Fitting an antibody to the helical surface of GlvR

An oily patch with charged edges poses two chemical problems at once. A binder has to cover exposed leucines, isoleucines and aromatic rings while giving nearby acids and backbone groups either a partner or access to water. The mostly helical site considered here, on the HTH-type transcriptional regulator GlvR from Thomasclavelia ramosa, is such a surface.

The target sequence: MLINQLDDEIIKNLSQSELYILHYVYDHPDEVIDMSIQELAKAVAFSSATILRFCKKLNFSGFAEFKFALKQQNKEIANLKKPISSMDSITSLYDDID

The starting antibody Fv: VH: QVQLQQSGAELAKPGASVNLSCKASGYDFLNYSMHWVKQRPGQGLEWIGYIKALFDETSYNQQFKDKATLTADKSSSTAYMQLSRLTYEDSSVYYCARGSLFPLLFSNGMDVWGTGTTVTVSS VL: DVLMTQIPLSLPVSLGDQASISCRSSQNLLSSNGNNLLEWYLQKPGQSPKLLIYKASNRASGVPDRFSGSGSGTDFTLKISRVEAEDLGVYYCFQTLHIPLTFGSGTKLEIK

Computed backbone of the complex, before any changes:
Amino acid sequence: MLINQLDDEIIKNLSQSELYILHYVYDHPDEVIDMSIQELAKAVAFSSATILRFCKKLNFSGFAEFKFALKQQNKEIANLKKPISSMDSITSLYDDID
Amino acid sequence: QVQLQQSGAELAKPGASVNLSCKASGYDFLNYSMHWVKQRPGQGLEWIGYIKALFDETSYNQQFKDKATLTADKSSSTAYMQLSRLTYEDSSVYYCARGSLFPLLFSNGMDVWGTGTTVTVSS
Amino acid sequence: DVLMTQIPLSLPVSLGDQASISCRSSQNLLSSNGNNLLEWYLQKPGQSPKLLIYKASNRASGVPDRFSGSGSGTDFTLKISRVEAEDLGVYYCFQTLHIPLTFGSGTKLEIK
């Protein structure tokens, strides 16, 4: 399952802590794929147990499956952003290049 | 039921500042972003920025970075926009509108709008 | 900034006509989750804008099915199958993929 299969009903069911985790992932998708669960827990200031609950609410079995889904999504984003013929095309995940 | 109540009309002199408010009711303020949009008389719409109150996160149109300051009070479910160093070009209607926290994942658009606050800058 | 070009700028119609409004973006609006982050708004005279369409083709709650959105990437169209008097006003497209978020210049739908 890819992270891009999430819908608005999932947002309504997340706790505020889980919304903070999602916010961090949303802003740092390439960094998170290289983190352990302990590193992510430290980065968001929540427990590893909270991160596991977040992953399970998103219908993943755990953090490893969540990271695999995120890694697959990042590959698909990279493919969609391949320049057509213009060298002026600017591509980035979630428009985070200023 | 779901409503955004905006503060009343403002009359100000050039160089002054005004504070506009947008009070949310009927939904969980922290689960949404709040956008601000400018419309000059007879003109189109301009996006100013948004605030995500839960995260204390703002994003601005660079055009408005030195003009507008977005804040929120979580306890009163109220978003604020301060407009500083007013000029005649700031005379407009200003709208607040709620949006998604994660628009790249879950975009439902700006589905609820305030009625607008008219700001008139006149000497 | 992403430029949003709307055509036409003014669209005179008779009641019951089909209307078609074009919106072209200077950049691709397809997001990482396969959604085109393009919205349509109607602003009736003296009123706030109201959401009609989100993600290029999804009608907002309460929007009649005579409104339909289509398109992908950089080219988008709003169609009204049978124009009614309540449909008059200015239509704006709006992109939400790239900061700053940007509106089109507007298309005024008016009766002949």

Antibody residues carry H: for the heavy chain or L: for the light chain, and target residues have no prefix. Numbering runs sequentially along each chain. Every variant is compared with the template, meaning the best design so far. All structures and outcomes are computed, and none has been checked by experiment.

We begin with L:S31Y in CDR-L1, where the serine has no consistent contact with the target. In terms of binding, the mutation presumably leaves the antibody on par with the template. The tyrosine reaches I77, while L:S32 picks up N4 and E76 and H:L105 meets N4. These extra contacts bring no clear advantage, and the template stays as it is.

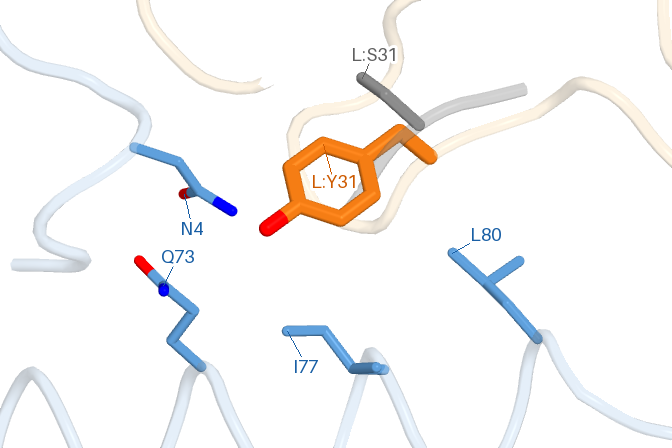
L:S31Y near N4, Q73, I77 and L80, with the old side chain in gray, the new one in orange and target residues in blue. Dashes in these pictures mark polar contacts in a single prediction; the text follows the consensus of the predictions, so the two can differ.

H:L54F changes a CDR-H2 leucine that rests against Q16, L19 and Y20 and hydrogen bonds to Y20 through its backbone. The computation predicts much weaker binding. No reliable bound arrangement emerges, so the new contacts are unknown, but a rigid ring may be too large for the space the leucine fills.

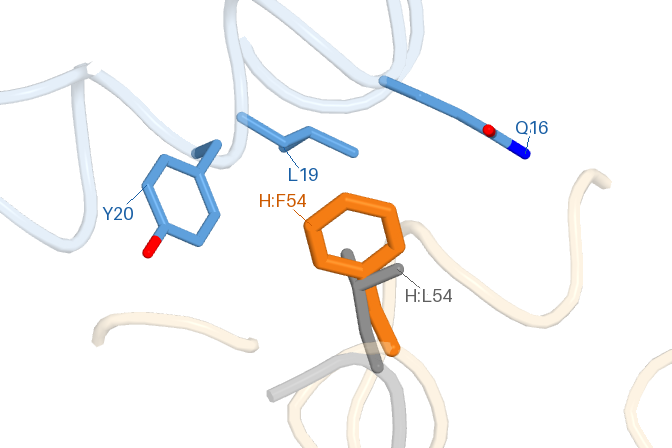
H:L54F with target residues Q16, L19 and Y20.

Next door, H:F55Y adds a hydroxyl to a ring that lies against L19, Y20 and H23. This mutation is predicted to strongly disfavor binding. The antibody cannot be placed with confidence. One possibility is that the hydroxyl is crowded, or shielded from water without finding a partner.

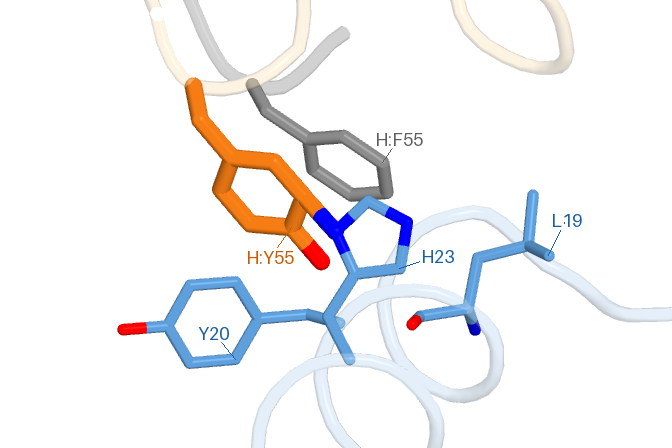
H:F55Y with target residues L19, Y20 and H23.

In CDR-H3, H:F102V replaces a phenylalanine that touches I11, L22, H23 and Y26. Given this mutation, the antibody will likely bind far worse. The model settles on no dependable pose, plausibly because valine is too short to span the residues that the ring covers.

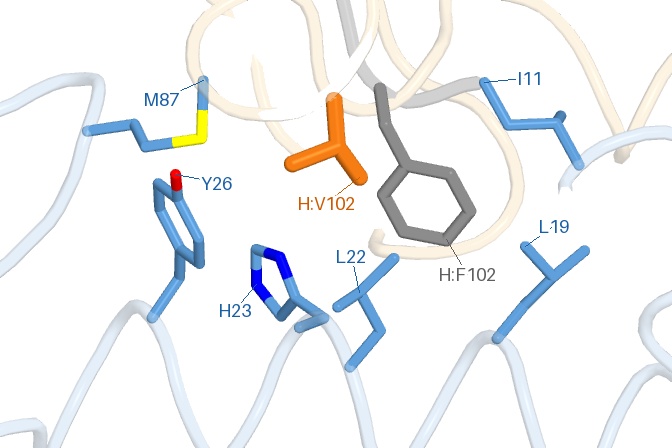
H:F102V among I11, L19, L22, H23 and Y26.

H:F106K+L:S31Y pairs the light-chain tyrosine with a change to the CDR-H3 ring that covers L6, D7, D8 and I11. The pair presumably makes a poorer binder than the template, and its geometry is uncertain. Lysine might seem a natural match for two aspartates, but it gives up a broad nonpolar face. Since L:S31Y alone is about neutral on this template, suspicion falls on the lysine.

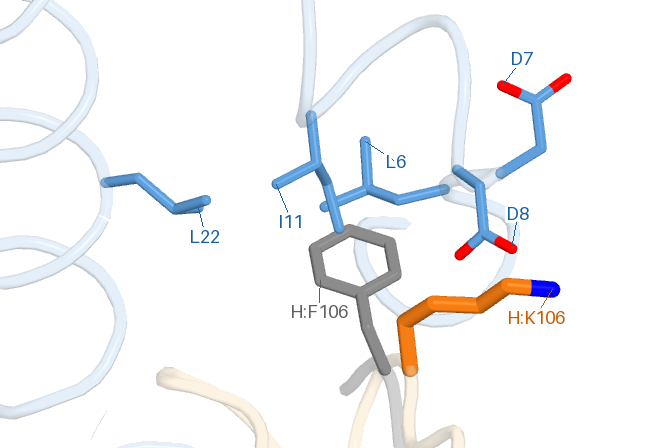
H:F106K beside L6, D7, D8 and I11.

H:N31R lengthens a CDR-H1 residue that only grazes L19. Here the calculation predicts stronger binding, and the variant becomes the template. The arginine leans on L19 and hydrogen bonds to the backbone of I11 and L14, although H:F102 loses touch with I11. Its reach probably helps in this setting, bringing hydrogen bond donors to carbonyls too distant for asparagine.

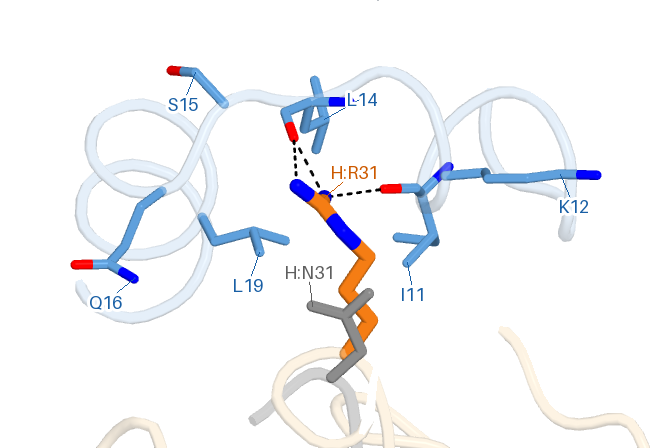
H:N31R with I11, K12, L14, S15, Q16 and L19.

H:Y32S shortens the adjacent tyrosine, which makes only glancing contact with D8. In the model, this heavily disfavors binding and leaves no trustworthy pose. So slight a contact does not explain the loss. The ring may instead support the antibody's own loops.

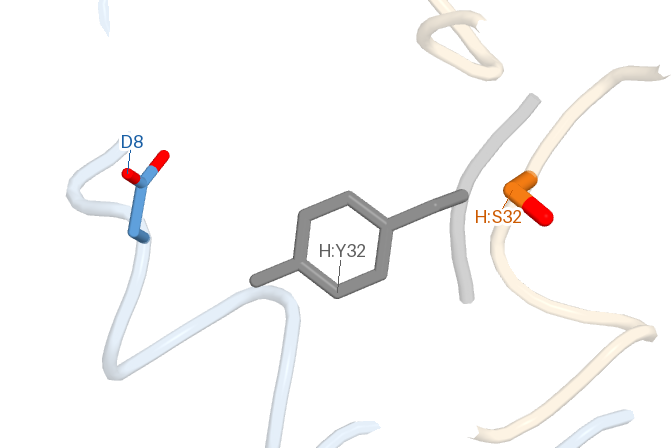
H:Y32S near target residue D8.

H:L54I+H:F102T alters both the leucine on Q16, L19 and Y20 and the phenylalanine now on L22, H23 and Y26. With both mutations, the antibody is expected to bind far worse. Its placement is unresolved, and the blame cannot be divided. Threonine removes the ring much as valine does, while isoleucine moves a branch closer to the backbone, which may also spoil the fit.

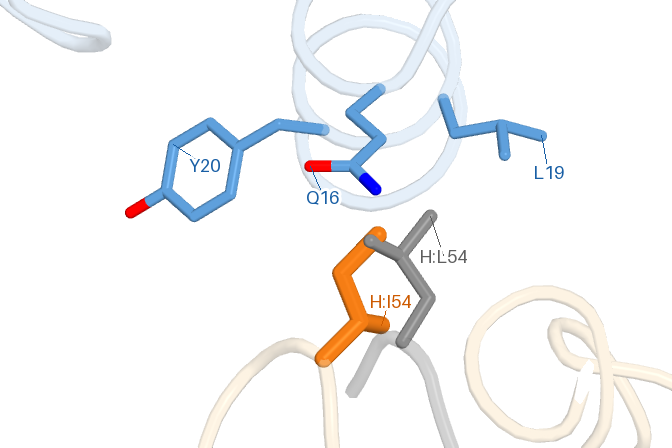
H:L54I beside Q16, L19 and Y20.

H:N108R+L:S31Y replaces a CDR-H3 asparagine that hydrogen bonds to D8, along with the light-chain serine that has no regular partner. As a binder, this variant is presumably superior to the template, and both mutations are carried forward. H:R108 forms a salt bridge with D8, and L:Y31 lies against N4 and I77. H:F102 regains I11, while H:L105 and L:S32 both engage N4. The earlier neutral result for L:S31Y points toward the charge pair as the cause, but the arginine is not tested alone.

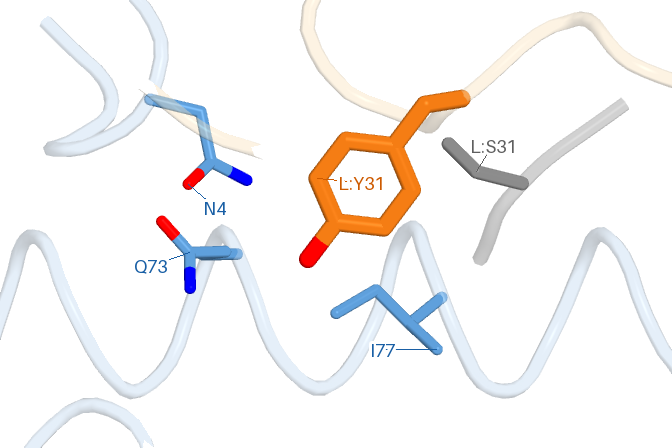
L:S31Y with target residues N4, Q73 and I77.

L:N33R changes a CDR-L1 asparagine that now sits against N4 and hydrogen bonds to its backbone. The prediction is a large gain in binding, making this the new template. The arginine hydrogen bonds to E76 through its own backbone, with no salt bridge seen. Elsewhere L:L30 meets L80, H:L105 moves from N4 to L6, and H:R31 adds a bond to the K12 backbone, while L:S32 loses its bond to N4 and H:F102 releases I11. The benefit may come from this wider resettling, since the local contact hardly explains it.

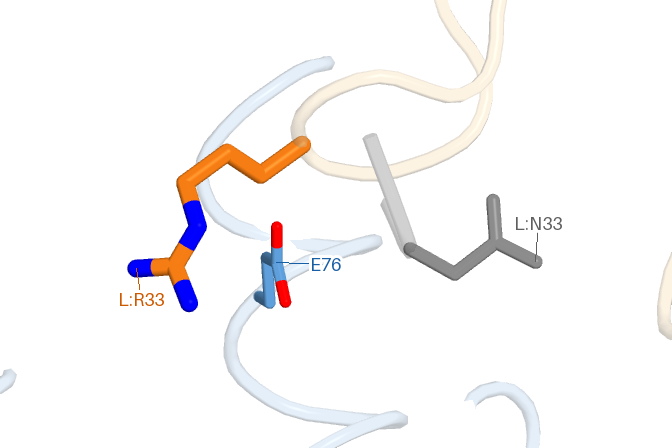
L:N33R near E76, with the old binder laid onto the new pose.

H:F106Y puts a hydroxyl on the ring covering L6, D7, D8 and I11. Its modelled influence on binding is about neutral, so it is not kept. The tyrosine preserves all four contacts and hydrogen bonds to both the backbone and side chain of D8. Those bonds may merely repay the cost of taking polar groups out of water.

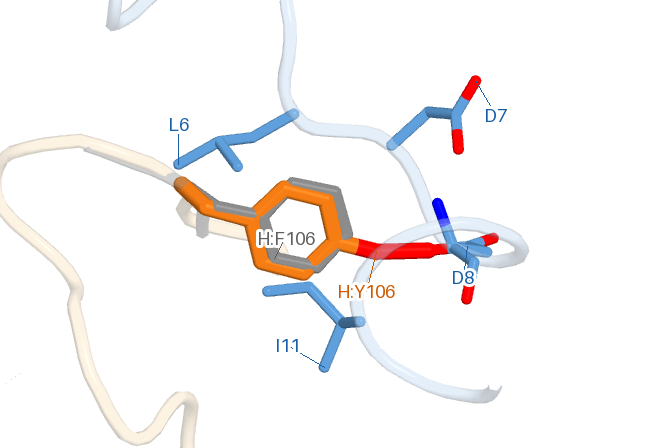
H:F106Y with L6, D7, D8 and I11.

H:L105I reshapes a CDR-H3 leucine lying against L6 and Y26. With this mutation, the antibody will likely bind much as before, and the leucine stays. Isoleucine holds both contacts and adds I3, suggesting that either branching pattern can cover this patch.

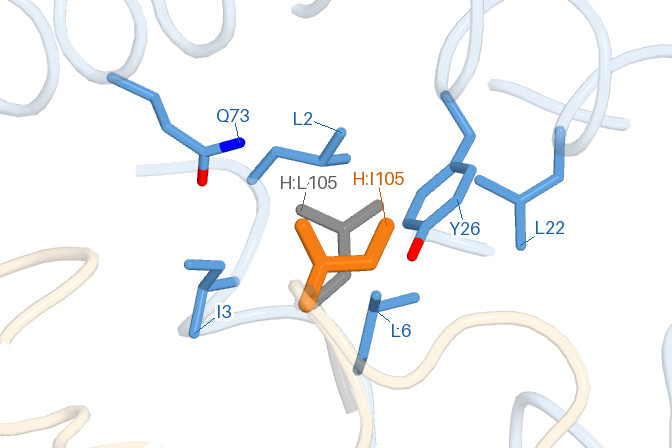
H:L105I among L2, I3, L6, L22, Y26 and Q73.

H:F102Y modifies the ring that currently touches L19, L22, H23 and Y26. The result is presumably a binder level with the template, which is retained. Tyrosine keeps those neighbors, reaches I11 and hydrogen bonds to the L19 backbone. Set beside the valine result, this suggests that the ring is what matters. A hydroxyl appears tolerable here, unlike at H:F55.

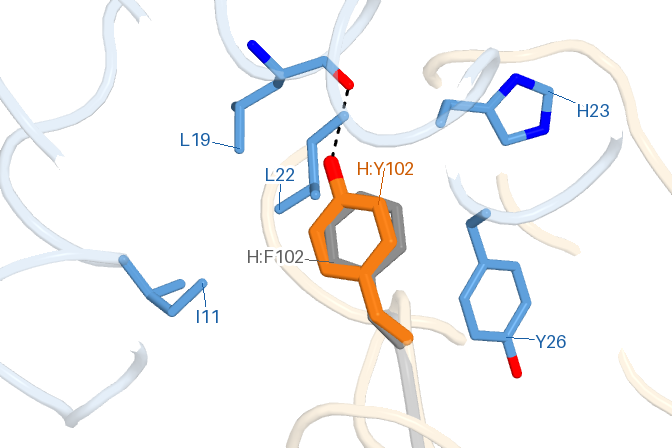
H:F102Y with I11, L19, L22, H23 and Y26.

H:R108Q+L:S32H exchanges the arginine paired with D8 and a serine that brushes I3, E76, I77 and L80. Binding is computed to weaken. The glutamine scarcely reaches D8, while the histidine lies against Q73, E76 and I77 and hydrogen bonds to E76. Contacts from H:F106 to L6, L:L30 to L80 and L:R33 to E76 disappear. Losing the salt bridge is a plausible cause, but the histidine may also unsettle its loop.

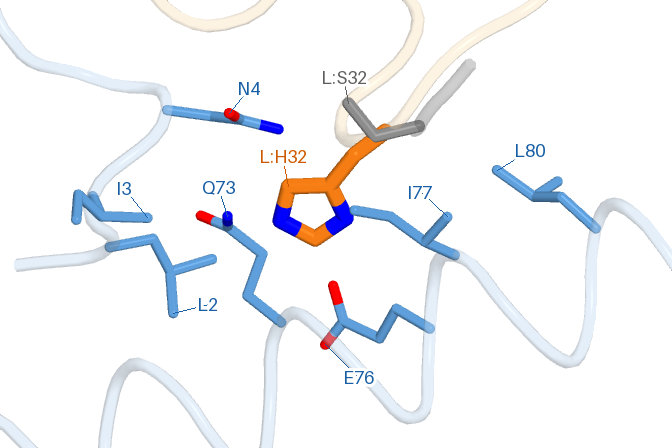
L:S32H near I3, N4, Q73, E76, I77 and L80.

H:L105P puts proline in place of the leucine on L6 and Y26. The change is predicted to disfavor binding. The antibody shifts, leaving the proline against N4 and L6. H:L104 also stops resting on Y26, which H:P103 now meets, and H:F106 trades L6 for L22. Proline's short reach and constrained backbone probably change how the loop sits.

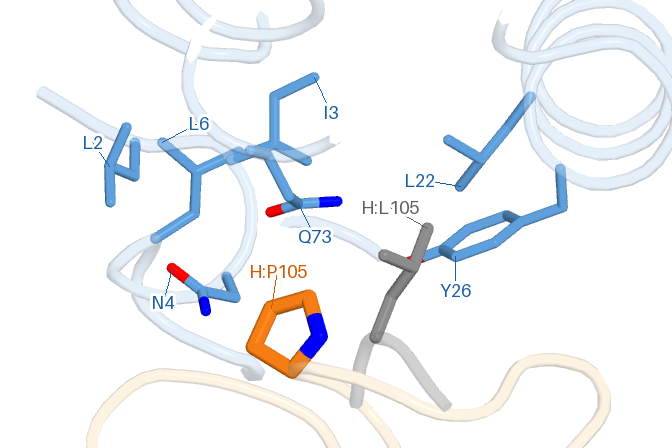
H:L105P among I3, N4, L6, L22 and Y26.

H:F55L swaps the ring against L19, Y20 and H23 for a smaller aliphatic side chain. An antibody with this mutation will likely bind much worse. Leucine keeps Y20 and H23 but misses L19. Among other adjustments, H:R31 loses its bond to K12 and H:L105 moves from L6 to I3. Together with the tyrosine result, this suggests a site closely matched to phenylalanine in both size and polarity.

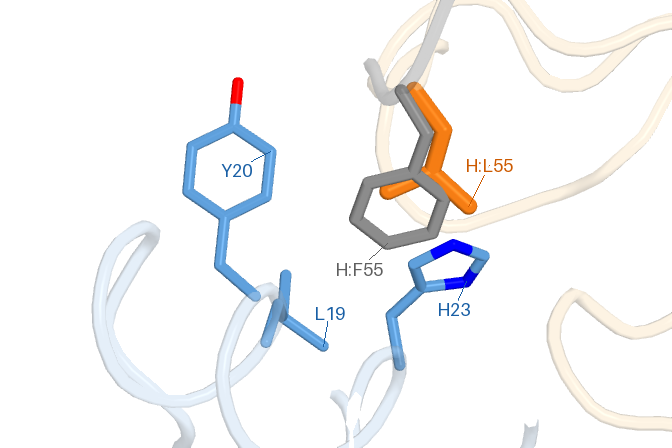
H:F55L beside L19, Y20 and H23.

H:L105A+H:R108F changes the leucine on L6 and Y26 together with the arginine paired with D8. For binding, the combination is presumably far inferior to the template. The pose moves, with alanine touching N4 and Y26 and phenylalanine finding no lasting partner. H:L104 loses both its packing and its backbone hydrogen bond to Y26. Reduced nonpolar coverage and the missing charge pair could each contribute.

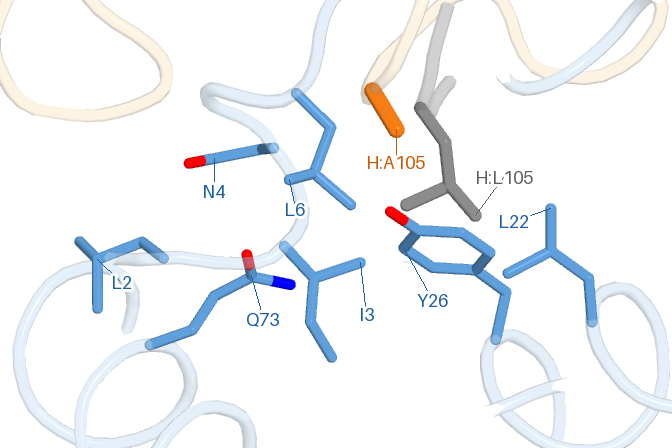
H:L105A among I3, N4, L6, L22 and Y26.

H:R31S shortens the arginine that leans on L19 and hydrogen bonds to the backbone of I11, K12 and L14. Predicted binding is essentially unchanged, and the template keeps its arginine. Serine loses those bonds and only skims L19, so the contacts do not explain the result. Perhaps the later mutations make the bonds dispensable, or perhaps part of the earlier gain comes from removing asparagine.

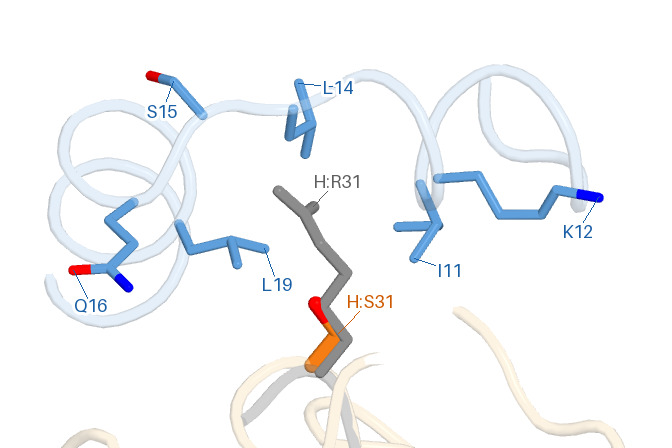
H:R31S with I11, K12, L14, S15, Q16 and L19.

The best design overall is H:N31R+H:N108R+L:S31Y+L:N33R. Its interface is modelled with confidence, and it is predicted to bind far better than the starting antibody.

Its sequence: VH: QVQLQQSGAELAKPGASVNLSCKASGYDFLRYSMHWVKQRPGQGLEWIGYIKALFDETSYNQQFKDKATLTADKSSSTAYMQLSRLTYEDSSVYYCARGSLFPLLFSRGMDVWGTGTTVTVSS VL: DVLMTQIPLSLPVSLGDQASISCRSSQNLLYSRGNNLLEWYLQKPGQSPKLLIYKASNRASGVPDRFSGSGSGTDFTLKISRVEAEDLGVYYCFQTLHIPLTFGSGTKLEIK

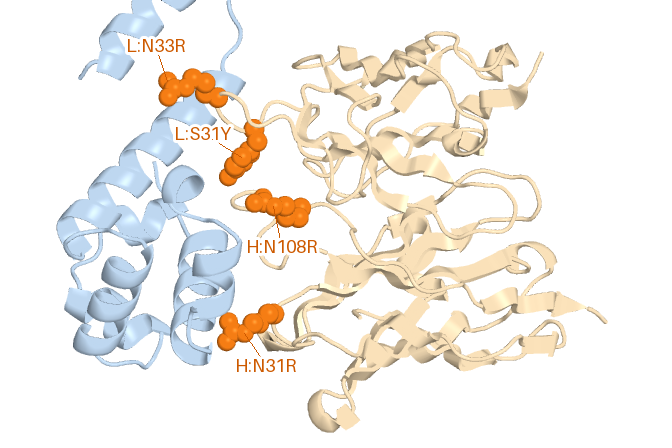
The whole final complex, with the target in pale blue, the binder in pale orange and side chains that differ from the start as orange spheres.

The predictions favor a closely fitted nonpolar core from the heavy chain: leucine at H:54 and phenylalanine at H:55 against L19 and Y20, an aromatic ring at H:102 over L22, H23 and Y26, and another at H:106 over L6, D7, D8 and I11. Phenylalanine or tyrosine serves at those last two positions. Leucine or isoleucine suits H:105, beside the backbone hydrogen bond from H:L104 to Y26.

Around that core, they favor arginine at H:108 facing D8 and arginine at L:33 near E76, though the first is never isolated and the second may act indirectly. Tyrosine at L:31 is compatible but shows no benefit alone, and H:31 accepts serine as well as arginine in the final setting.

The changes to avoid, by these predictions, are phenylalanine at H:54, tyrosine or leucine at H:55, small residues at H:102 or H:32, proline at H:105, and probably lysine at H:106 or an uncharged residue at H:108. On this surface, preserving the fit of the core appears to count for more than adding hydrogen bonds.